# Designing a minibinder against a SocA family protein

The target is a SocA family protein.

Target sequence: MSETQGILLTKDKFNPQEKEEKKHKEEPHTTDALDVACYFLYQVDREAGDTISPLKLQKLVYYAQAWSLALKDKPLFSEEIQAWVHGPVVYKIWDTYKEYKYSAIPLPSDPLPEFIDDQIEVLDEVWNAYGELSAKRLEQLTHSETPWIKARQGLDAGERSQNVISLDDMKSYYLSLVVEDGEEEQNP

Starting binder: QRLSPEELEEAESLFADEELSAIDLEKANHVPFLRRMRNPNAPDGYTSILGMMPIAEVEALLAQ

Backbone model:
Amino acid sequence: MSETQGILLTKDKFNPQEKEEKKHKEEPHTTDALDVACYFLYQVDREAGDTISPLKLQKLVYYAQAWSLALKDKPLFSEEIQAWVHGPVVYKIWDTYKEYKYSAIPLPSDPLPEFIDDQIEVLDEVWNAYGELSAKRLEQLTHSETPWIKARQGLDAGERSQNVISLDDMKSYYLSLVVEDGEEEQNP
Amino acid sequence: QRLSPEELEEAESLFADEELSAIDLEKANHVPFLRRMRNPNAPDGYTSILGMMPIAEVEALLAQ
Repeated sequence: MSETQGILLTKDKFNPQEKEEKKHKEEPHTTDALDVACYFLYQVDREAGDTISPLKLQKLVYYAQAWSLALKDKPLFSEEIQAWVHGPVVYKIWDTYKEYKYSAIPLPSDPLPEFIDDQIEVLDEVWNAYGELSAKRLEQLTHSETPWIKARQGLDAGERSQNVISLDDMKSYYLSLVVEDGEEEQNP
Repeated sequence: QRLSPEELEEAESLFADEELSAIDLEKANHVPFLRRMRNPNAPDGYTSILGMMPIAEVEALLAQ
């Protein structure tokens, strides 16, 4: 059966207006949180013997959303993040990977999800900064950071919750960790 | 996706404590911090590098 569309046009139908609209807000490339999780599962160097547990995966996905809000003023995904005792959790990711408990999650059979360049930039920065830290260390970091703490305000220590972590609190907190380096203009 | 208290307790228990690694200990006094520089040639106007910074340095910067 011949393919009548998807013909690769050599002049590619260049459309400056289409690119301009895409650059502004043409693509609601809010991904699925599971796609972000899958991206990180593909980054694990399994030939070197590295592994990733469900707890570690949750923290990486959380930080990806956090830094996307801080750096791009856009969420990567629309799923809520909940303030569990073990730190931030996306329920859909927990439900998907709960069978592995504290063991290694295998390489998924799904193909690597596609992301736009701005999203890849955030995902790679998060992997490079956090990816070598253990799940335990990442959990400890989130416990000391305002978004998780504030979502648990009024709870006893160790009290379990599914309270939603505020995206505004995430954006505000992680922006506070940004330092401008270098002087193209006078810094405030 | 609301869980009963018993279901949430079981769900939390599946996140058994893991141990810290040598890398975690090496970076025990470091926190993630982002350095950025305005770059009008970059798509979002910045070149940014997320890295680890000693917490004492972060506190000094915030005190300014």

All structures and outcomes here are predictions from a model, and none has been tested by experiment.

## 1. Ile23Arg/Leu50Tyr

Problem: Is the Ile23Arg/Leu50Tyr mutant predicted to be a better binder than the starting design?

Solution: No, it is predicted to be worse, and the start remains the running best. Binder Ile23 rests against target Glu132, whereas arginine finds no lasting partner despite its complementary charge. Binder Leu50 meets target Trp67, Glu125 and Ala129, but tyrosine only grazes Ala129. Either loss could be responsible.

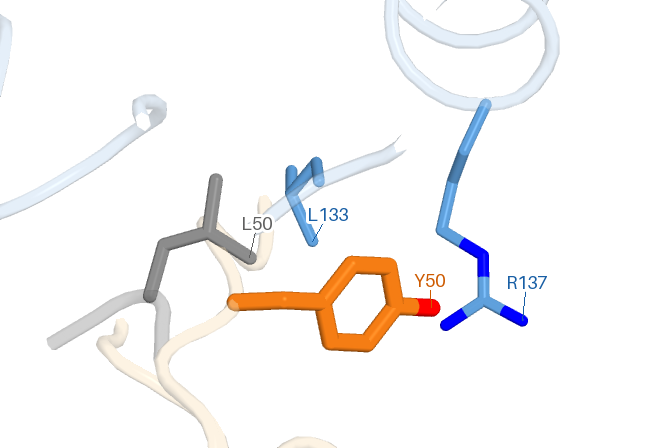
Leu50Tyr near target Leu133 and Arg137, with the old binder laid onto the new pose (old side chain gray, new orange, target residues blue). The close-ups each come from a single predicted structure, whose polar contacts are dashed; some don't hold up in repeat predictions, and the text doesn't count them.

## 2. Glu12Met/Arg38Lys

Problem: Could Glu12Met/Arg38Lys weaken the interaction with the target?

Solution: Yes, it is predicted to weaken it greatly. Glu12, in the binder's first helix, lies against target Trp84, Val85 and Arg160 and hydrogen-bonds to the backbone of Val85 and His86. Methionine has no carboxylate to accept those bonds. Binder Arg38 only brushes target Glu184, so Glu12Met is the likelier cause, though the mutant cannot be placed reliably.

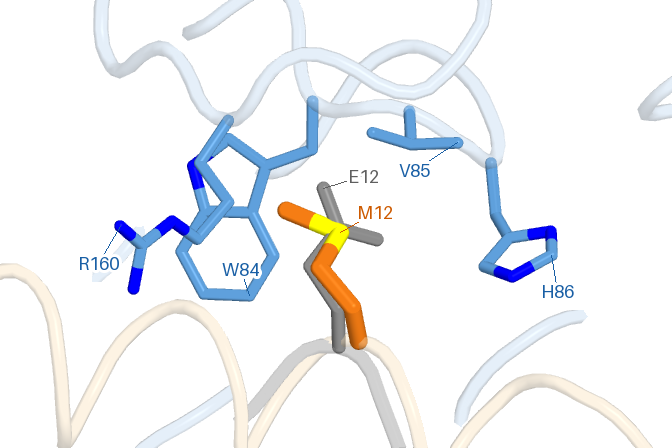
Glu12Met beside target Trp84, Val85, His86 and Arg160.

## 3. Ala16Leu/Leu34Phe

Problem: After Ala16Leu/Leu34Phe, how well does this binder bind?

Solution: It is expected to bind about as well as before, so neither replacement is kept. Binder Phe34 retains leucine's packing with target Trp67, Leu71 and Val178, and its backbone pairing with Leu177 and Val179, suggesting room for a ring. Binder Leu16, though larger, merely skims target His86 and Tyr102, where alanine sits against Tyr102.

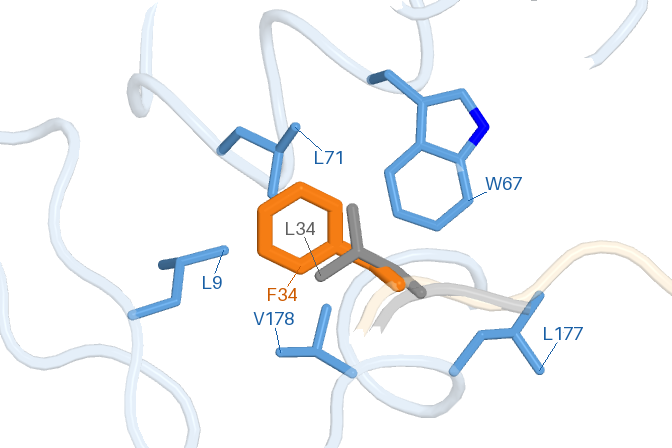
Leu34Phe among target Trp67, Leu71, Leu177 and Val178.

## 4. Gln1Phe/Glu12Ile

Problem: Is Gln1Phe/Glu12Ile predicted to be the better binder here?

Solution: No, it is predicted to be worse. In the running best, Gln1 touches target Tyr91 and bonds through its backbone to Gln162. Isoleucine cannot reproduce binder Glu12's side-chain hydrogen bonds, which may explain the decline, but the mutant's position is too uncertain to show new contacts.

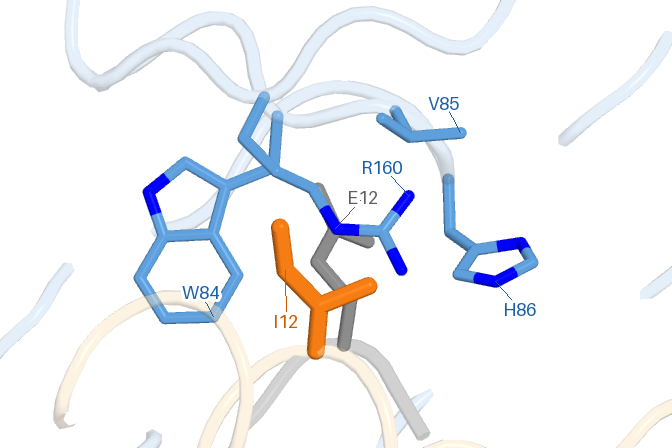
Glu12Ile with target Trp84, Val85, His86 and Arg160.

## 5. Leu20Gln/Ser48Ala

Problem: Could Leu20Gln/Ser48Ala weaken the interaction?

Solution: Yes, weaker binding is predicted. Binder loop residue Leu20 lies against target Lys136 and Arg137, whose long side chains offer hydrocarbon surface as well as charge. Polar glutamine makes only glancing contacts and may suit that surface less well. Binder position 48 skims target Glu125 as either serine or alanine.

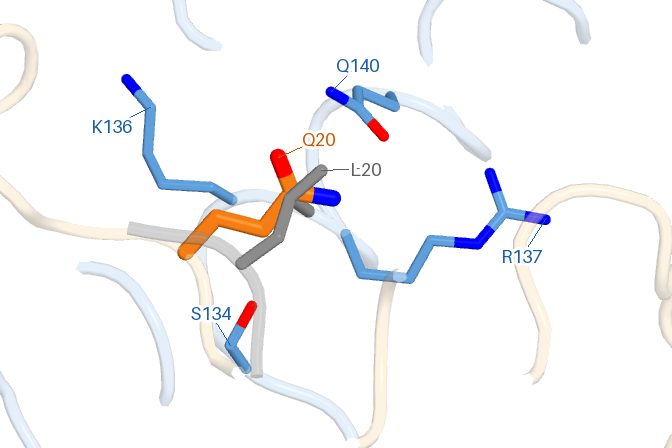
Leu20Gln near target Ser134, Lys136, Arg137 and Gln140.

## 6. Gln1Trp/Glu12Met

Problem: After Gln1Trp/Glu12Met, how well does this binder bind?

Solution: It is expected to bind less well. Again a hydrophobic side chain replaces the binder glutamate that bonds to target Val85 and His86, and again no dependable pose emerges. The recurrence points to Glu12, although replacing binder Gln1 beside target Tyr91 may contribute.

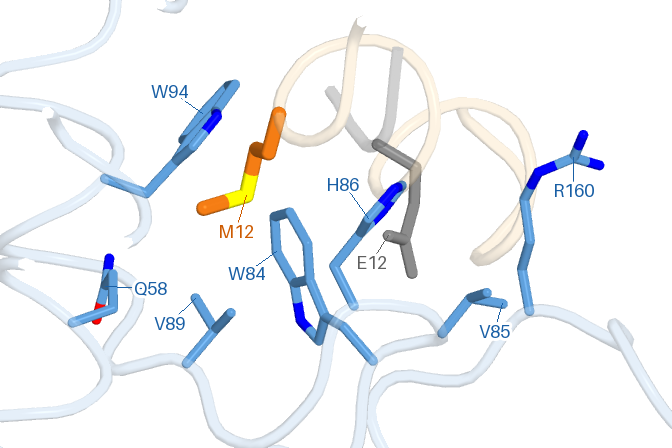
Glu12Met laid onto the earlier design's pose, near target Trp84, Val85, His86 and Arg160.

## 7. Ser21Thr/Met52Phe

Problem: Is Ser21Thr/Met52Phe predicted to be the better binder?

Solution: Yes, it is predicted to be better, and it becomes the running best. Met52, on the binder's second strand, hardly reaches target Ala129, while phenylalanine settles against Ala129, Tyr130, Leu133 and Leu141. A broad, rigid ring plausibly covers this hydrophobic patch better. Binder position 21 still only brushes target Ser134, though its contribution cannot be separated out.

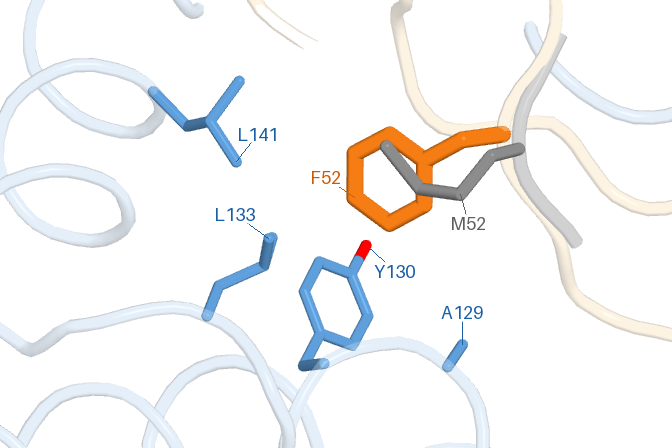
Met52Phe with target Ala129, Tyr130, Leu133 and Leu141.

## 8. Phe33Leu/Gly51Gln

Problem: Could Phe33Leu/Gly51Gln weaken the interaction?

Solution: That is unlikely; it is predicted to strengthen it greatly, and both replacements join the running best. Binder Leu33 touches target Val179 as phenylalanine does, and Gln51 loses glycine's faint contact with target Ala129. Elsewhere, binder Pro32 gains packing with target Leu141, while binder Ala28 loses a hydrogen bond to target Arg137. These small shifts do not explain so large a gain.

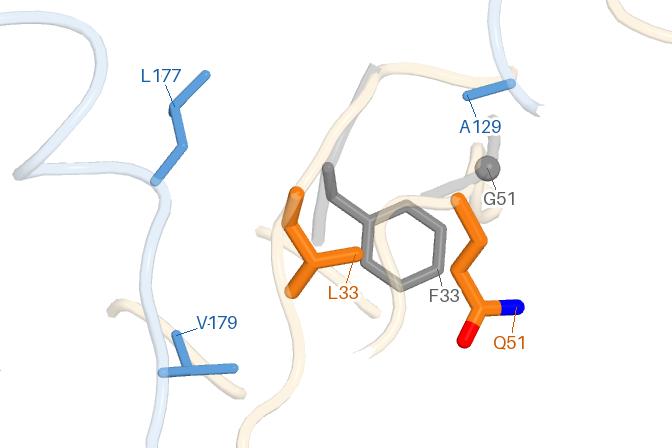
Phe33Leu/Gly51Gln with target Ala129, Leu177 and Val179.

## 9. Leu20Asp/Met37Phe

Problem: After Leu20Asp/Met37Phe, how well does this binder bind?

Solution: It is expected to bind far less well. Binder Asp20 forms a salt bridge with target Lys136 but gives up leucine's packing against Lys136 and Arg137. Binder Phe37 keeps methionine's contacts with target Asp181 and Glu184 and adds Glu183. Together with the Leu20Gln mutant, this suggests that nonpolar contact matters more than charge pairing at position 20.

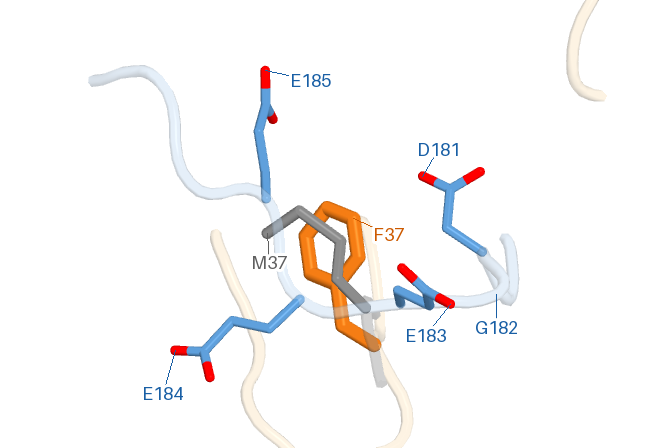
Met37Phe alongside target Asp181, Glu183 and Glu184.

## 10. Arg35His/Gln51Met

Problem: Is Arg35His/Gln51Met predicted to be the better binder?

Solution: Yes, it is predicted to be better, and it becomes the running best. Binder His35 exchanges arginine's packing and salt bridge with target Asp181 for a hydrogen bond, and the backbone of binder Arg38 switches its bond from target Gly182 to Asp181. Binder Met51 lightly touches target Ala129, where glutamine has no stable contact. The contacts leave open which replacement helps.

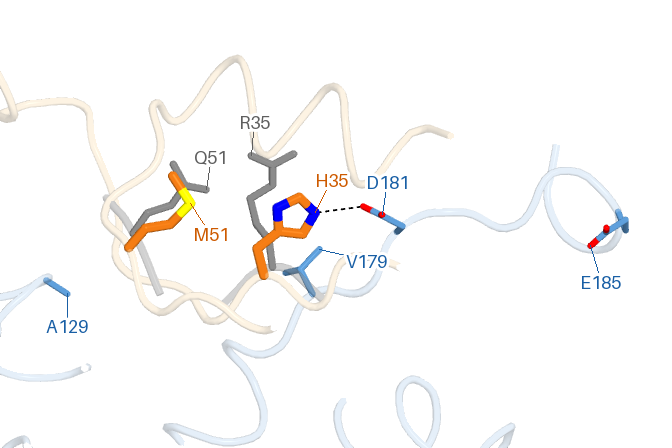
Arg35His/Gln51Met with target Ala129, Val179, Asp181 and Glu185.

## 11. Glu18Gln/Leu50Gly

Problem: Could Glu18Gln/Leu50Gly weaken the interaction?

Solution: Yes, much weaker binding is predicted. In the running best, Leu50 nestles among target Trp67, Glu125, Val126, Ala129 and Tyr130. Glycine, lacking a side chain, keeps only a trace of contact with Glu125. Binder Gln18 also loses glutamate's hydrogen bond to target Ser53, leaning instead on Leu55 and Lys136. Both losses may matter.

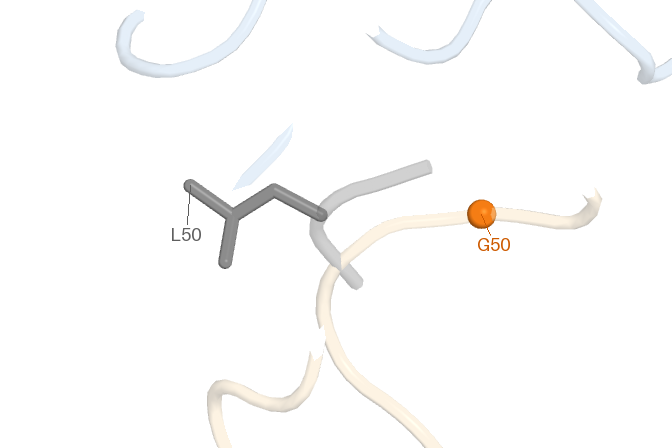
Leu50Gly, with the old binder laid onto the new pose and no target residue close enough to draw.

## 12. Ile23Asp/Phe52Ile

Problem: After Ile23Asp/Phe52Ile, how well does this binder bind?

Solution: It is expected to bind less well. Binder Ile52 reaches only target Tyr130, giving up the ring's contacts with Ala129, Leu133 and Leu141, so hydrophobicity alone seems insufficient. Binder Asp23 loses isoleucine's contact with target Glu132, perhaps because like charges repel.

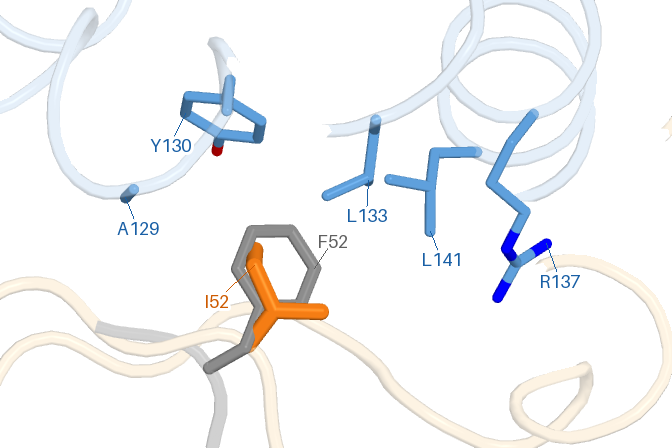
Phe52Ile near target Ala129, Tyr130, Leu133 and Leu141.

## 13. Glu18Gln/Leu33Tyr

Problem: Is Glu18Gln/Leu33Tyr predicted to be the better binder?

Solution: No, it is predicted to be far worse. Binder Gln18 again trades the hydrogen bond to target Ser53 for contact with Leu55 and Lys136, suggesting that an amide substitutes poorly for the carboxylate. Binder Tyr33 still touches target Val179, but it restores a ring whose removal accompanies the gain in mutant 8, so it may share responsibility.

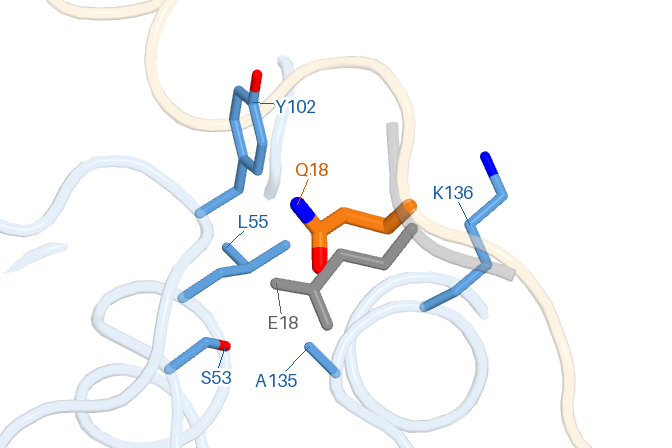
Glu18Gln among target Ser53, Leu55, Tyr102 and Lys136.

## 14. Arg38Phe/Phe52Asp

Problem: Could Arg38Phe/Phe52Asp weaken the interaction?

Solution: Yes, it is predicted to weaken it sharply. Binder Asp52 abandons the target's hydrophobic patch around Tyr130 and Leu133, presumably because burying a charge there is costly. Binder Phe38 also forfeits arginine's salt bridge with target Glu183, lying against Gly182 instead.

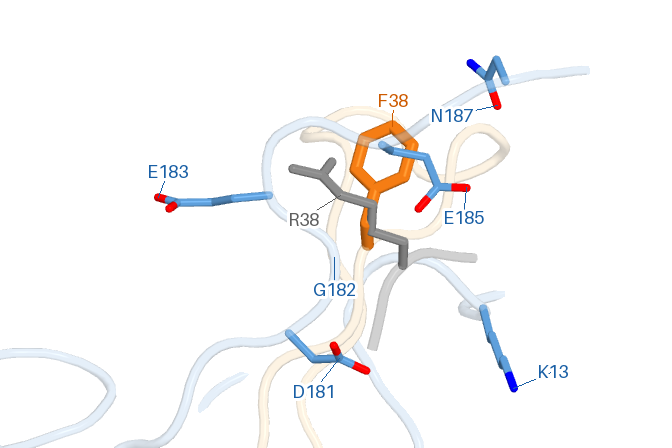
Arg38Phe near target Asp181, Gly182 and Glu183.

## 15. Glu9Lys/Ala11Asp

Problem: After Glu9Lys/Ala11Asp, how well does this binder bind?

Solution: It is expected to bind far less well. Binder Lys9 replaces a salt bridge to target Arg160 with a like charge that scarcely touches it. Binder Ala11 tucks against target Trp84 and Trp94, whereas aspartate only grazes Trp94. The pose shifts, plausibly because neither new charge suits its neighbors.

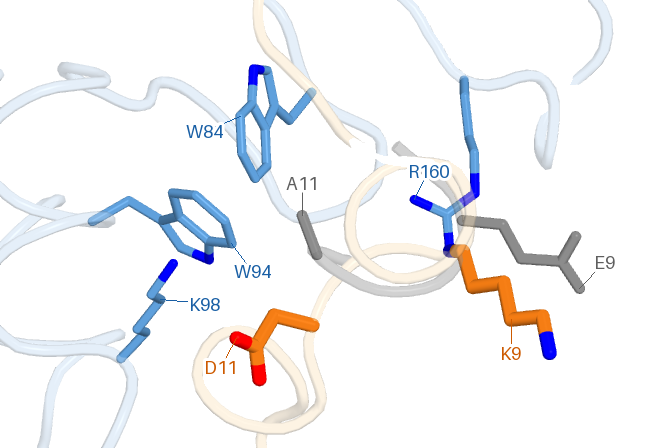
Glu9Lys/Ala11Asp with target Trp84, Trp94, Lys98 and Arg160.

## 16. Arg38Gln/Leu50Phe

Problem: Is Arg38Gln/Leu50Phe predicted to be the better binder?

Solution: No, it is predicted to be far worse. Neutral binder Gln38 still touches target Glu183 but cannot form the salt bridge. Binder Phe50 keeps contact with target Trp67, Glu125 and Ala129, yet loses Val126, Tyr130 and the backbone hydrogen bond to Glu125. As with tyrosine, a ring appears to fit less well than leucine.

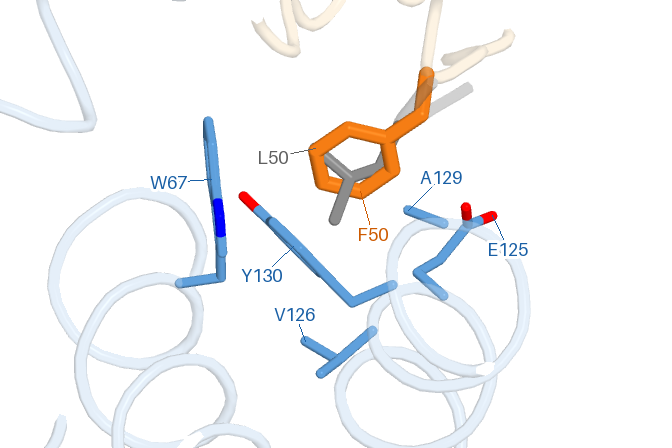
Leu50Phe among target Trp67, Glu125, Val126, Ala129 and Tyr130.

## What this target wants from a binder

The best design overall is mutant 10, which differs from the start by Ser21Thr/Phe33Leu/Arg35His/Gly51Met/Met52Phe. It is predicted to bind far better than the start, with a confidently modelled interface.

Final binder: QRLSPEELEEAESLFADEELTAIDLEKANHVPLLHRMRNPNAPDGYTSILMFMPIAEVEALLAQ

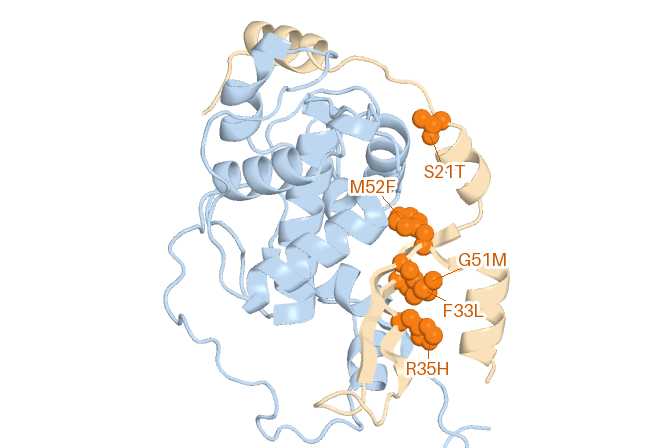
The final complex, with the target pale blue, the binder pale orange and the side chains that differ from the start as orange spheres.

Every mutant carries two replacements, so preferences at single positions are inferences. Along the binder's first helix and following loop, the predictions favor glutamates at 9, 12 and 18, facing target Arg160, the Val85–His86 backbone and Ser53 respectively. They also favor a small nonpolar residue at binder position 11, against target Trp84 and Trp94, and leucine at 20, against target Lys136 and Arg137. Binder Leu8, Phe15 and Asp24 make extensive contacts but are never varied.

On the binder's strands, the predictions favor leucine at 50 and phenylalanine at 52, covering the hydrophobic surface around target Ala129 and Tyr130. Binder position 34 pairs with the target's backbone as either leucine or phenylalanine, and binder Arg38 complements target Glu183. Binder Leu33, His35 and Met51 accompany predicted gains without a clear structural reason.

The predictions argue against hydrophobic replacements for binder Glu12, neutralizing Glu18, reversing the charge at 9, polar or charged side chains at 11, 20, 23 and 52, and either glycine or a ring at 50.